# Tuning an antibody against a DUF5655 domain-containing protein

Target sequence: MSESADDAIAAFFAGKPHSLEIFTVLRELIAANGPAELSVASQIGFGRARKFAWVSLYNISGRNPEGTVQIMLAIDREIAGPPVYRVNQVGRARWNHLVVVHSLAEAHDPELADLIAAAYRFGAK

Starting antibody Fv: VH: QVQLVQSGAEVKKPGSSVKVSCKASGGTLTRTLISWVRQAPGQGLEYLGWIIINNGLAKYNEKFKGRVTITADKSTSTAYMELSSLRSEDTAVYYCARSDYSLTKGFSYLEYWGQGTMVTVSS VL: DVVMTQSPLSLPVTLGQPASISCRSSQSLLFSDGNTYLYWFQQRPGQSPRRLIYKNGNRDSGVPDRFSGSGSGTDFTLKISRVEAEDVGVYYCMQSIDFPFTFGQGTKLEIK

The two are predicted to dock like this:
């Protein structure tokens, strides 16, 4: 269970130790809300009844330096403004919120913790 | 070895505030979540919220929104719970409880408990 | 909020006899990782709660083996195989599958 997932996470962040540190904080914040199933593919997904968060390293503007992590958060309403980089409605009651995390300081932003909590609630349905 | 020591009993008047402390010691404190739980006389347990000591991030039960504030002092490994606009129904024993996080198992919820702090609200 | 309902609320038991406490949740506590996020706590008279059982069937260190937790989905049971005098107190179930975490009302175990 966790050993196999931990190996996949290590491979996902190979050569990117600062991004892994940021991810570890995000994983802890998600866990503080309750259990979530973690899956590793081209993105790291978190789910309950449905997926609610996706972590990626993909380059949005052609720039993705080491020490950067992207997290997409599905929430049942639009939340604009920092730390949200982009929000897109993708269903009647679903908005995807993209947050780009550049540092541990940004990973500890209380507003990001609130967005994660809202996504966690979204994942219950 | 793990220990949670809370501040002493308080007697307060309605409309005032109370701040209860919970000092954590023992074990690895870097990924420690402190929960606050209360128990009115002869009643059951009620969850107030939590704080992660290392970064100060807190989450509250909506029932207490606007009245409860949970903070931490990382340098002393101490969590605080402040309840404002006190009413007689806030008379209770207030407990802190510790949940440690591991990457393999997540949080071990409410594994260790403080001794409790009696808060009495009376005119 | 997930509602936790215990029965009975009062449980008089003869020393040396078994005891069984029921807890029901308003939603399944079984998660897709195979874990069931259900906990049992004991509160002896005048003391803080003490965790006995975590994730349904796992006994904490130092908890006597006469205590066992079982159940699935929404229905859970704490069993004490032979009640001893030190077992007097109130027993609570709790869920950690969704915030805020919630407790049952408690079951007061007394010696007849």
């Amino acid at each position: 269970m966790s050993e196999s997932a931990d190996d996949a996470i290590a491979a996902f962040f190979a050569g990117k130790p600062h991004s892994l540190e940021i991810f570890t904080v995000l994983r802890e914040l998600i866990a503080a809300n309750g259990p979530a199933e973690l899956s590793v593919a081209s993105q790291i997904g978190f789910g309950r009844a449905r997926k609610f968060a996706w972590v990626s390293l993909y380059n949005i503007s052609g720039r993705n330096p080491e020490g950067t992590v992207q997290i997409m958060l599905a929430i049942d309403r639009e939340i604009a403004g920092p730390p949200v980089y982009r929000v897109n409605q993708v269903g009647r009651a679903r908005w995807n919120h993209l947050v780009v995390v550049h540092s541990l300081a940004e990973a500890h932003d209380p507003e990001l913790a609130d967005l994660i909590a809202a996504a966690y609630r979204f994942g219950a349905k | 070895q793990v220990q949670l020591v809370q501040s002493g009993a308080e007697v307060k008047k309605p409309g005032s505030s109370v701040k209860v402390s919970c000092k954590a010691s023992g074990g690895t404190l870097t990924r420690t979540l402190i929960s606050w739980v209360r128990q009115a006389p002869g009643q059951g347990l009620e969850y107030l919220g939590w704080i992660i000591i290392n970064n100060g991030l807190a989450k509250y039960n909506e029932k207490f929104k606007g009245r409860v504030t949970i903070t931490a002092d990382k340098s002393t490994s101490t969590a605080y719970m402040e309840l404002s606009s006190l009413r007689s129904e806030d008379t209770a024993v207030y407990y802190c409880a510790r949940s440690d996080y591991s990457l393999t198992k997540g949080f071990s919820y409410l594994e260790y408990w403080g001794q409790g702090t009696m808060v009495t609200v009376s005119s | 909020d997930v509602v936790m309902t215990q029965s009975p609320l009062s449980l008089p038991v003869t020393l040396g006899q078994p005891a069984s406490i029921s807890c029901r949740s308003s939603q399944s506590l079984l998660f897709s990782d195979g874990n069931t996020y259900l906990y049992w706590f004991q509160q002896r008279p005048g003391q803080s709660p003490r965790r006995l059982i975590y994730k349904n069937g796992n006994r904490d260190s130092g908890v006597p083996d006469r205590f066992s937790g079982s159940g699935s989905g929404t229905d859970f049971t704490l069993k004490i195989s032979r009640v001893e005098a030190e077992d007097v107190g109130v027993y609570y179930c709790m869920q950690s599958i969704d915030f805020p975490f919630t407790f049952g009302q408690g079951t007061k175990l007394e010696i007849k």

The site centered on a target helix bearing Glu28, Ala31 and Ala32, followed by a loop through Pro35. Target Glu37 and Arg48 lay toward the light chain, and His108 and Pro110 toward the heavy chain. Numbering runs sequentially along each chain. All structures and outcomes here were computed, not measured.

Each design was built on the best one so far, the incumbent, and compared with it.

## The helix face and the Pro35 loop

The first design put lysine in place of heavy-chain Leu57, and aspartate, leucine and arginine in place of light-chain Ser32, Tyr37 and Ser96. Its predicted affinity sank below the incumbent's. Leu57 had rested against target Leu29, Pro110 and Ala113, and Ser32 had hydrogen-bonded to target Glu37. No reliable pose emerged, but lysine on a greasy patch and aspartate beside another acid were plausible liabilities.

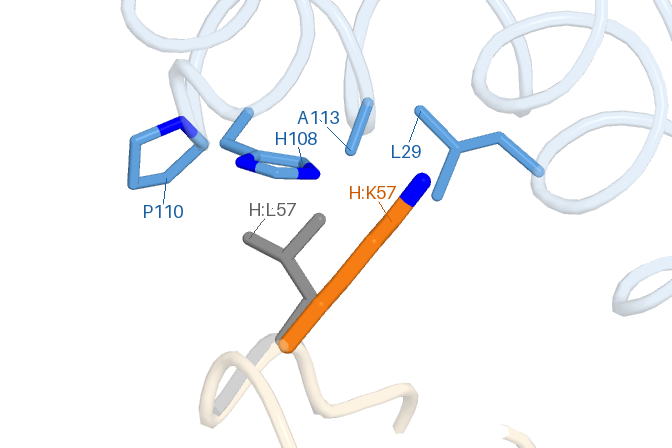
Lysine (orange) in place of heavy-chain Leu57 (gray), overlaid on the earlier pose, with target Leu29, His108, Pro110 and Ala113 (blue). Here and below, any dashes link polar atoms that lie close in one sampled model; the text follows the consensus of the predictions, so the two can differ.

With aspartate in place of heavy-chain Phe107, the modeled hold loosened. The ring had covered target Glu28, Ala31 and Ala32. The variant's placement was uncertain, but aspartate probably gave up that nonpolar cover while bringing a like charge toward Glu28.

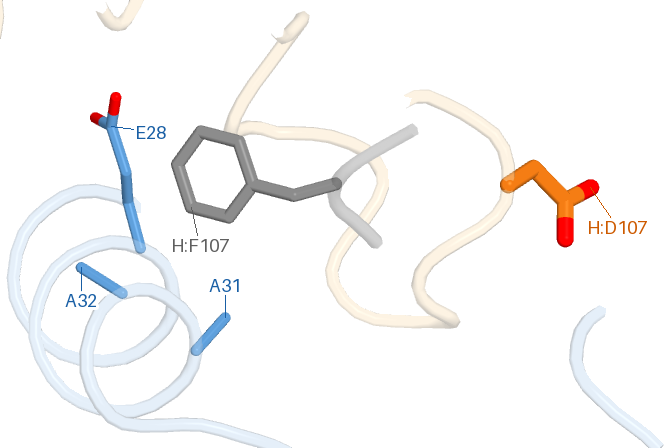
Aspartate in place of heavy-chain Phe107, overlaid on the earlier pose, with target Glu28, Ala31 and Ala32.

Carrying aspartates in place of heavy-chain Tyr101 and Leu103, and isoleucine in place of light-chain Tyr37, the antibody was predicted to bind worse. Tyr101 had lain against target Glu28 and Ala31, and Tyr37 against target Pro35. The new contacts were unresolved, though acids again seemed ill suited to Glu28's neighborhood.

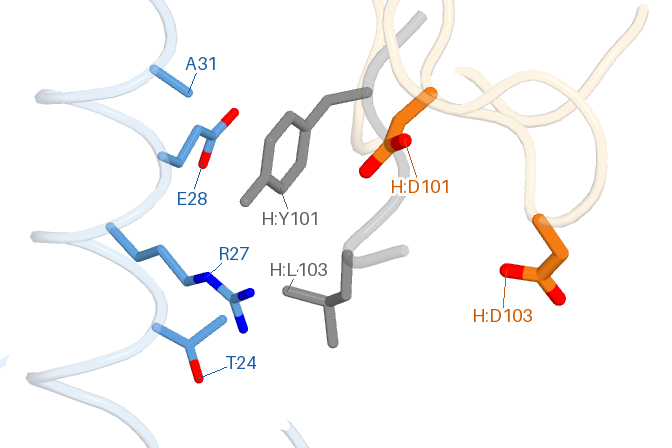
Aspartates in place of heavy-chain Tyr101 and Leu103, overlaid on the earlier pose, with target Thr24, Arg27, Glu28 and Ala31.

Bearing phenylalanine and tyrosine in place of heavy-chain Trp50 and Ile52, and valine in place of light-chain Tyr37, the next design was expected to bind less strongly. It had no dependable pose. Trp50 had hydrogen-bonded to the backbone of target Ala32, which phenylalanine's ring cannot do, though any of the swaps could have contributed.

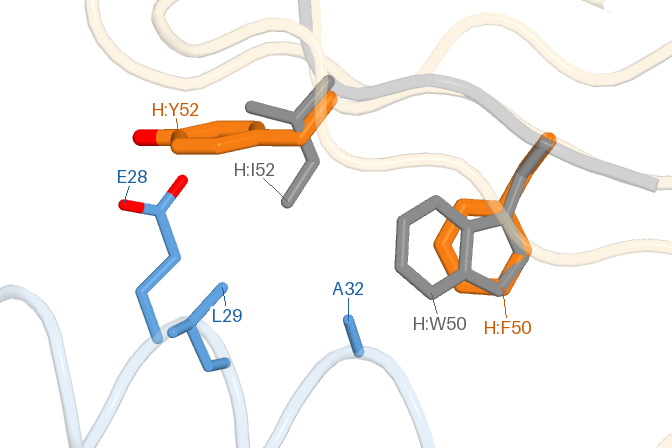
Phenylalanine and tyrosine in place of heavy-chain Trp50 and Ile52, overlaid on the earlier pose, with target Glu28, Leu29 and Ala32.

For the design with leucine and serine in place of heavy-chain Tyr101 and Thr104, and alanine in place of light-chain Phe31, computed affinity fell. Phe31 had spanned target Pro35, Ala36, Glu37 and Arg48. The new arrangement was unclear, but losing two aromatic rings probably thinned the packing.

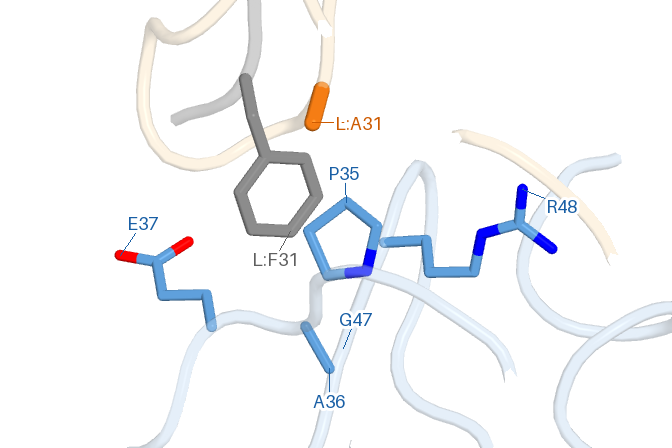
Alanine in place of light-chain Phe31, with target Pro35, Ala36, Glu37 and Arg48.

When valine was modeled in place of heavy-chain Ile52, with valine and methionine in place of light-chain Tyr37 and Ile97, the complex was destabilized. Both light-chain residues had touched target Pro35, so a poorer fit around the proline was possible, although no trustworthy structure showed it.

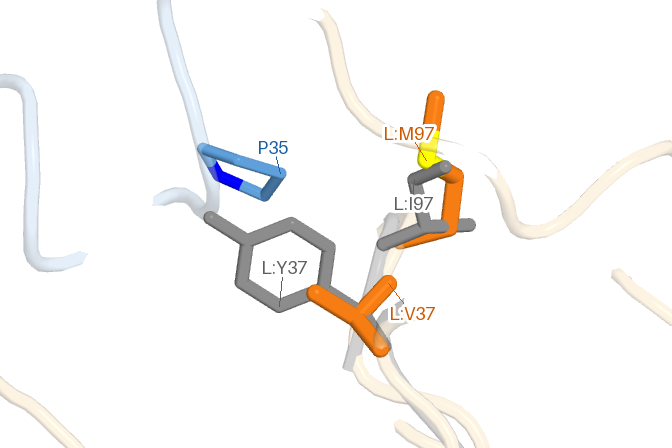
Valine and methionine in place of light-chain Tyr37 and Ile97, overlaid on the earlier pose, with target Pro35.

## The heavy-chain rim

With tyrosine in place of heavy-chain Thr32, predicted affinity rose far above the incumbent's, and the swap was kept. Threonine had made no consistent contact, and tyrosine only grazed target Glu28. However, heavy-chain Arg31 now settled against Glu28, and heavy-chain Ile52 against target Leu29. The larger ring may have helped indirectly, by positioning its neighbors.

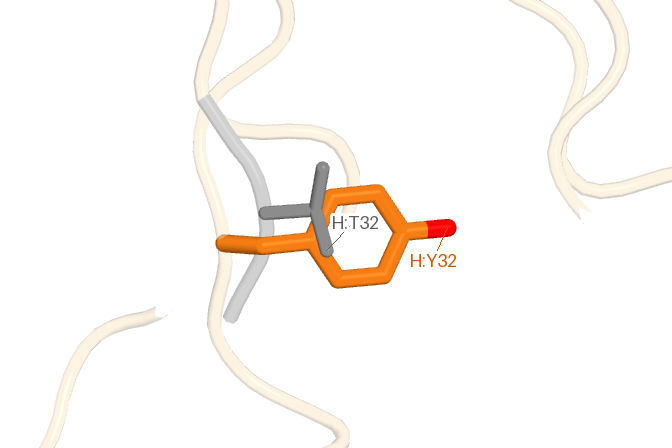
Tyrosine in place of heavy-chain Thr32, with no target residue near enough to draw.

With leucine in place of heavy-chain Thr104, the computed grip loosened. Threonine had brushed target Met1 and Asp6, whereas leucine leaned on target Ser2. These contacts did not explain the loss.

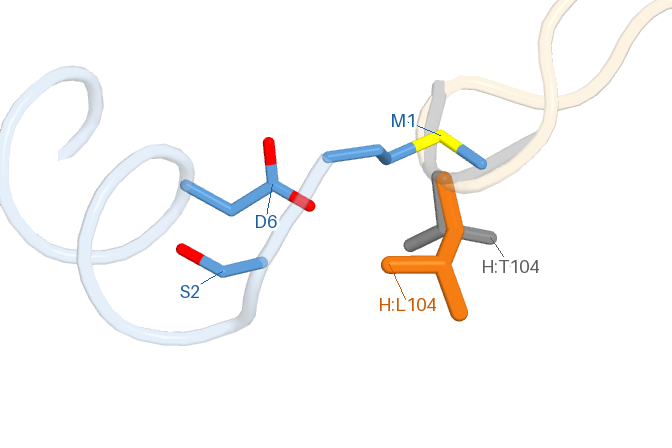
Leucine in place of heavy-chain Thr104, with target Met1, Ser2 and Asp6.

## Around target Arg27 and Arg48

Carrying isoleucine in place of heavy-chain Leu103, and isoleucine and threonine in place of light-chain Phe31 and Ser32, the antibody was predicted to bind better and became the incumbent. Ile103 kept a backbone hydrogen bond to target Arg27 and reached target Ile9, Phe23 and Thr24. Light-chain Thr32 preserved the bond to target Glu37 and added bonds to the backbone of target Arg48. Heavy-chain Tyr101 also engaged Thr24 and Arg27. Together, these gains apparently outweighed lost packing at target Leu29 and Pro35.

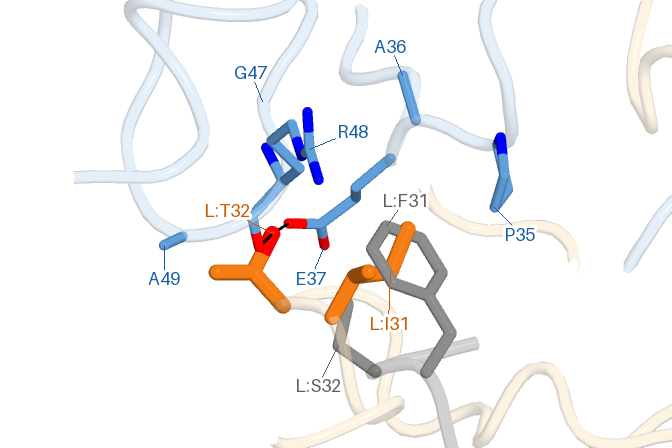
Isoleucine and threonine in place of light-chain Phe31 and Ser32, with target Pro35, Glu37, Arg48 and Ala49.

Bearing proline and arginine in place of heavy-chain Ile103 and Phe107, and tyrosine in place of light-chain Asp33, the next design was expected to bind far less strongly. It could not be placed reliably. Proline may have distorted the loop that bonded to target Arg27, and arginine may have poorly replaced the ring over target Ala31 and Ala32.

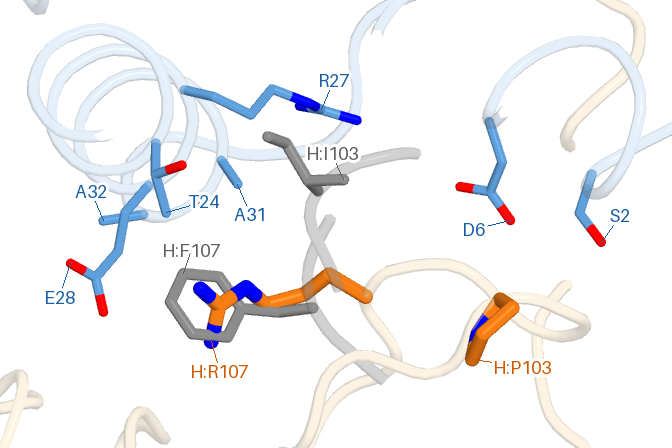
Proline and arginine in place of heavy-chain Ile103 and Phe107, overlaid on the earlier pose, with target Arg27, Glu28, Ala31 and Ala32.

For the design restoring phenylalanine in place of light-chain Ile31, predicted affinity fell sharply. The ring regained target Glu37, and some packing returned at target Leu29 and Pro35, but heavy-chain Tyr101 lost its hold on target Thr24 and Arg27. A light-chain swap thus seemed to shift how the heavy chain sat.

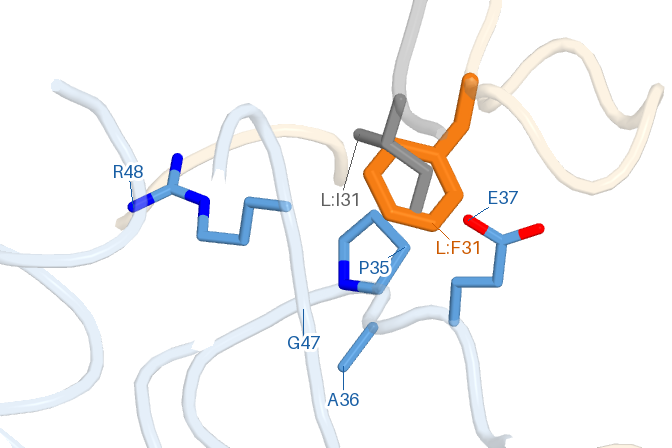
Phenylalanine in place of light-chain Ile31, with target Pro35, Ala36, Glu37 and Arg48.

## From the His108 patch across to Glu37

When serine, leucine and threonine were modeled in place of heavy-chain Trp50, Asn55 and Lys59, with methionine in place of light-chain Asp98, the complex was greatly destabilized. No clear pose emerged. The swaps removed side chains that had hydrogen-bonded to target Ala32 and Asn33, touched target His108 and formed a salt bridge with target Arg48, so the cost could have been shared.

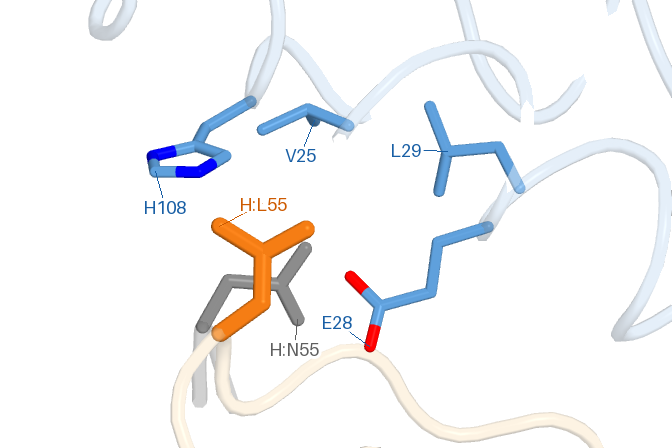
Leucine in place of heavy-chain Asn55, overlaid on the earlier pose, with target Val25, Glu28, Leu29 and His108.

Another design put threonine, leucine and tryptophan in place of heavy-chain Asn55, Ile103 and Tyr109, and phenylalanine in place of light-chain Ile31. Its predicted affinity rose above the incumbent's, and all four swaps were kept. Thr55 stayed against target His108, while Trp109 rested on target Ala32, giving up tyrosine's hydrogen bonds to the target backbone. Heavy-chain Ile52 and Leu57 regained target Leu29, although heavy-chain Tyr101 again lost target Thr24 and Arg27. Phe31 had been costly alone, so its value apparently depended on the accompanying swaps.

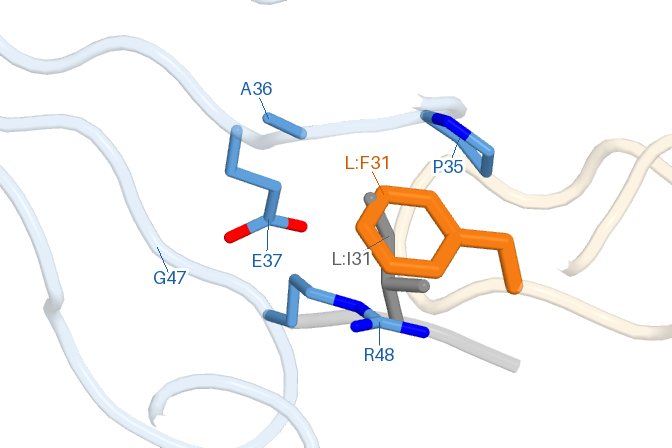
Phenylalanine in place of light-chain Ile31, with target Pro35, Ala36, Glu37 and Arg48.

With tyrosine in place of heavy-chain Phe107, and glycines in place of light-chain Phe31 and Asp33, the modeled hold loosened greatly. Tyr107 retained the ring's contacts and added a hydrogen bond to target Glu28, but Gly31 made no lasting contact. Lost packing around target Pro35 and a floppier loop may have outweighed the new bond.

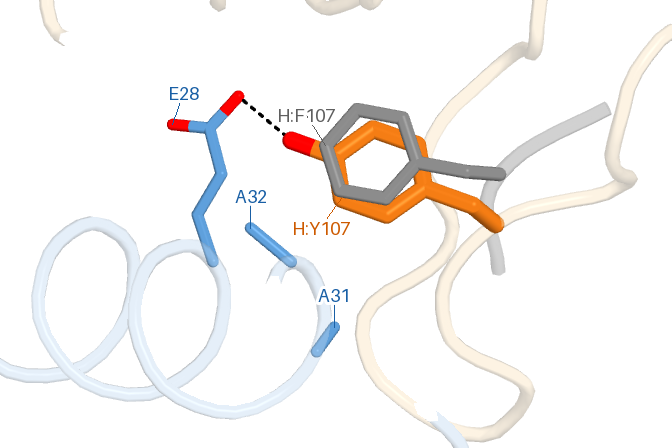
Tyrosine in place of heavy-chain Phe107, with target Glu28, Ala31 and Ala32.

Carrying phenylalanine in place of heavy-chain Leu57, the antibody was predicted to bind far worse. The ring touched target Leu29, His108, Pro110 and Ala113, as leucine had, plus Asp109. The contacts alone did not explain the drop, though a broad, rigid ring may have fitted less comfortably.

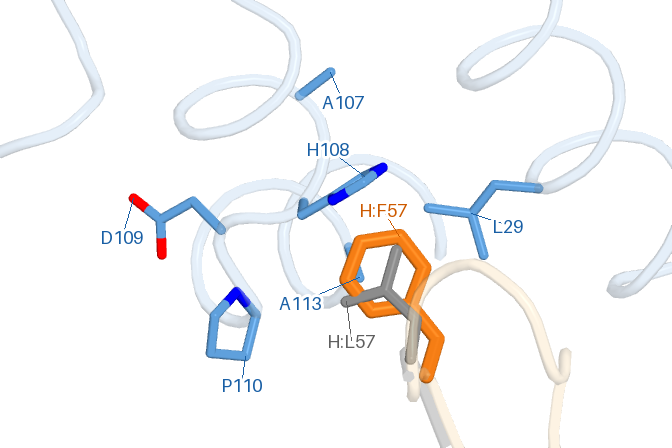
Phenylalanine in place of heavy-chain Leu57, with target Leu29, His108, Asp109, Pro110 and Ala113.

Bearing valine in place of heavy-chain Tyr32, and arginine and aspartate in place of light-chain Phe31 and Thr32, the antibody was expected to bind far less strongly. Its pose was uncertain. Likely costs included losing the helpful tyrosine, removing the ring over target Pro35 and setting an acid beside target Glu37.

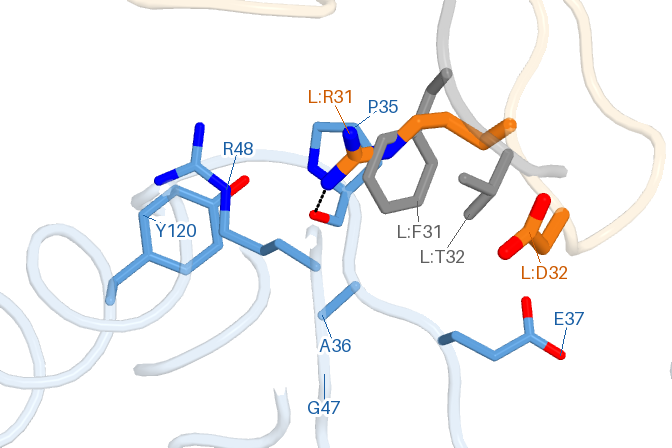
Arginine and aspartate in place of light-chain Phe31 and Thr32, with target Pro35, Glu37 and Arg48.

## The whole interface

The best design overall was predicted to bind far better than the start. It carried tyrosine, threonine and tryptophan in place of heavy-chain Thr32, Asn55 and Tyr109, and threonine in place of light-chain Ser32.

Its sequence: VH: QVQLVQSGAEVKKPGSSVKVSCKASGGTLTRYLISWVRQAPGQGLEYLGWIIINTGLAKYNEKFKGRVTITADKSTSTAYMELSSLRSEDTAVYYCARSDYSLTKGFSWLEYWGQGTMVTVSS VL: DVVMTQSPLSLPVTLGQPASISCRSSQSLLFTDGNTYLYWFQQRPGQSPRRLIYKNGNRDSGVPDRFSGSGSGTDFTLKISRVEAEDVGVYYCMQSIDFPFTFGQGTKLEIK

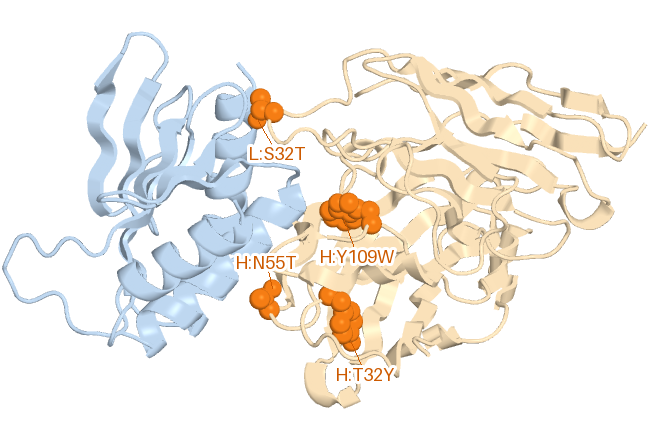
The final complex, with the target pale blue, the antibody pale orange and side chains that differ from the start as orange spheres.

The predictions favored aromatic cover over target Glu28, Ala31 and Ala32, supplied by heavy-chain Trp50, Tyr101, Phe107 and Trp109, of which only Phe107 was tested alone. They also favored tyrosine at heavy-chain 32, whose neighbor Arg31 ended up in a salt bridge with Glu28. Leucine was preferred at heavy-chain 57, against target Leu29 and Pro110, and threonine over leucine at heavy-chain 104.

On the light chain, the favored designs kept Tyr37 and Ile97 near target Pro35, a small hydroxyl side chain at 32 for target Glu37, and Asp98 opposite target Arg48. Light-chain 31 suited a substantial hydrophobic residue, isoleucine or phenylalanine depending on context.

The predictions argued against acids facing target Glu28 or Glu37, lysine or phenylalanine at heavy-chain 57, and tiny or charged residues at light-chain 31, although several of these warnings rested only on combined swaps.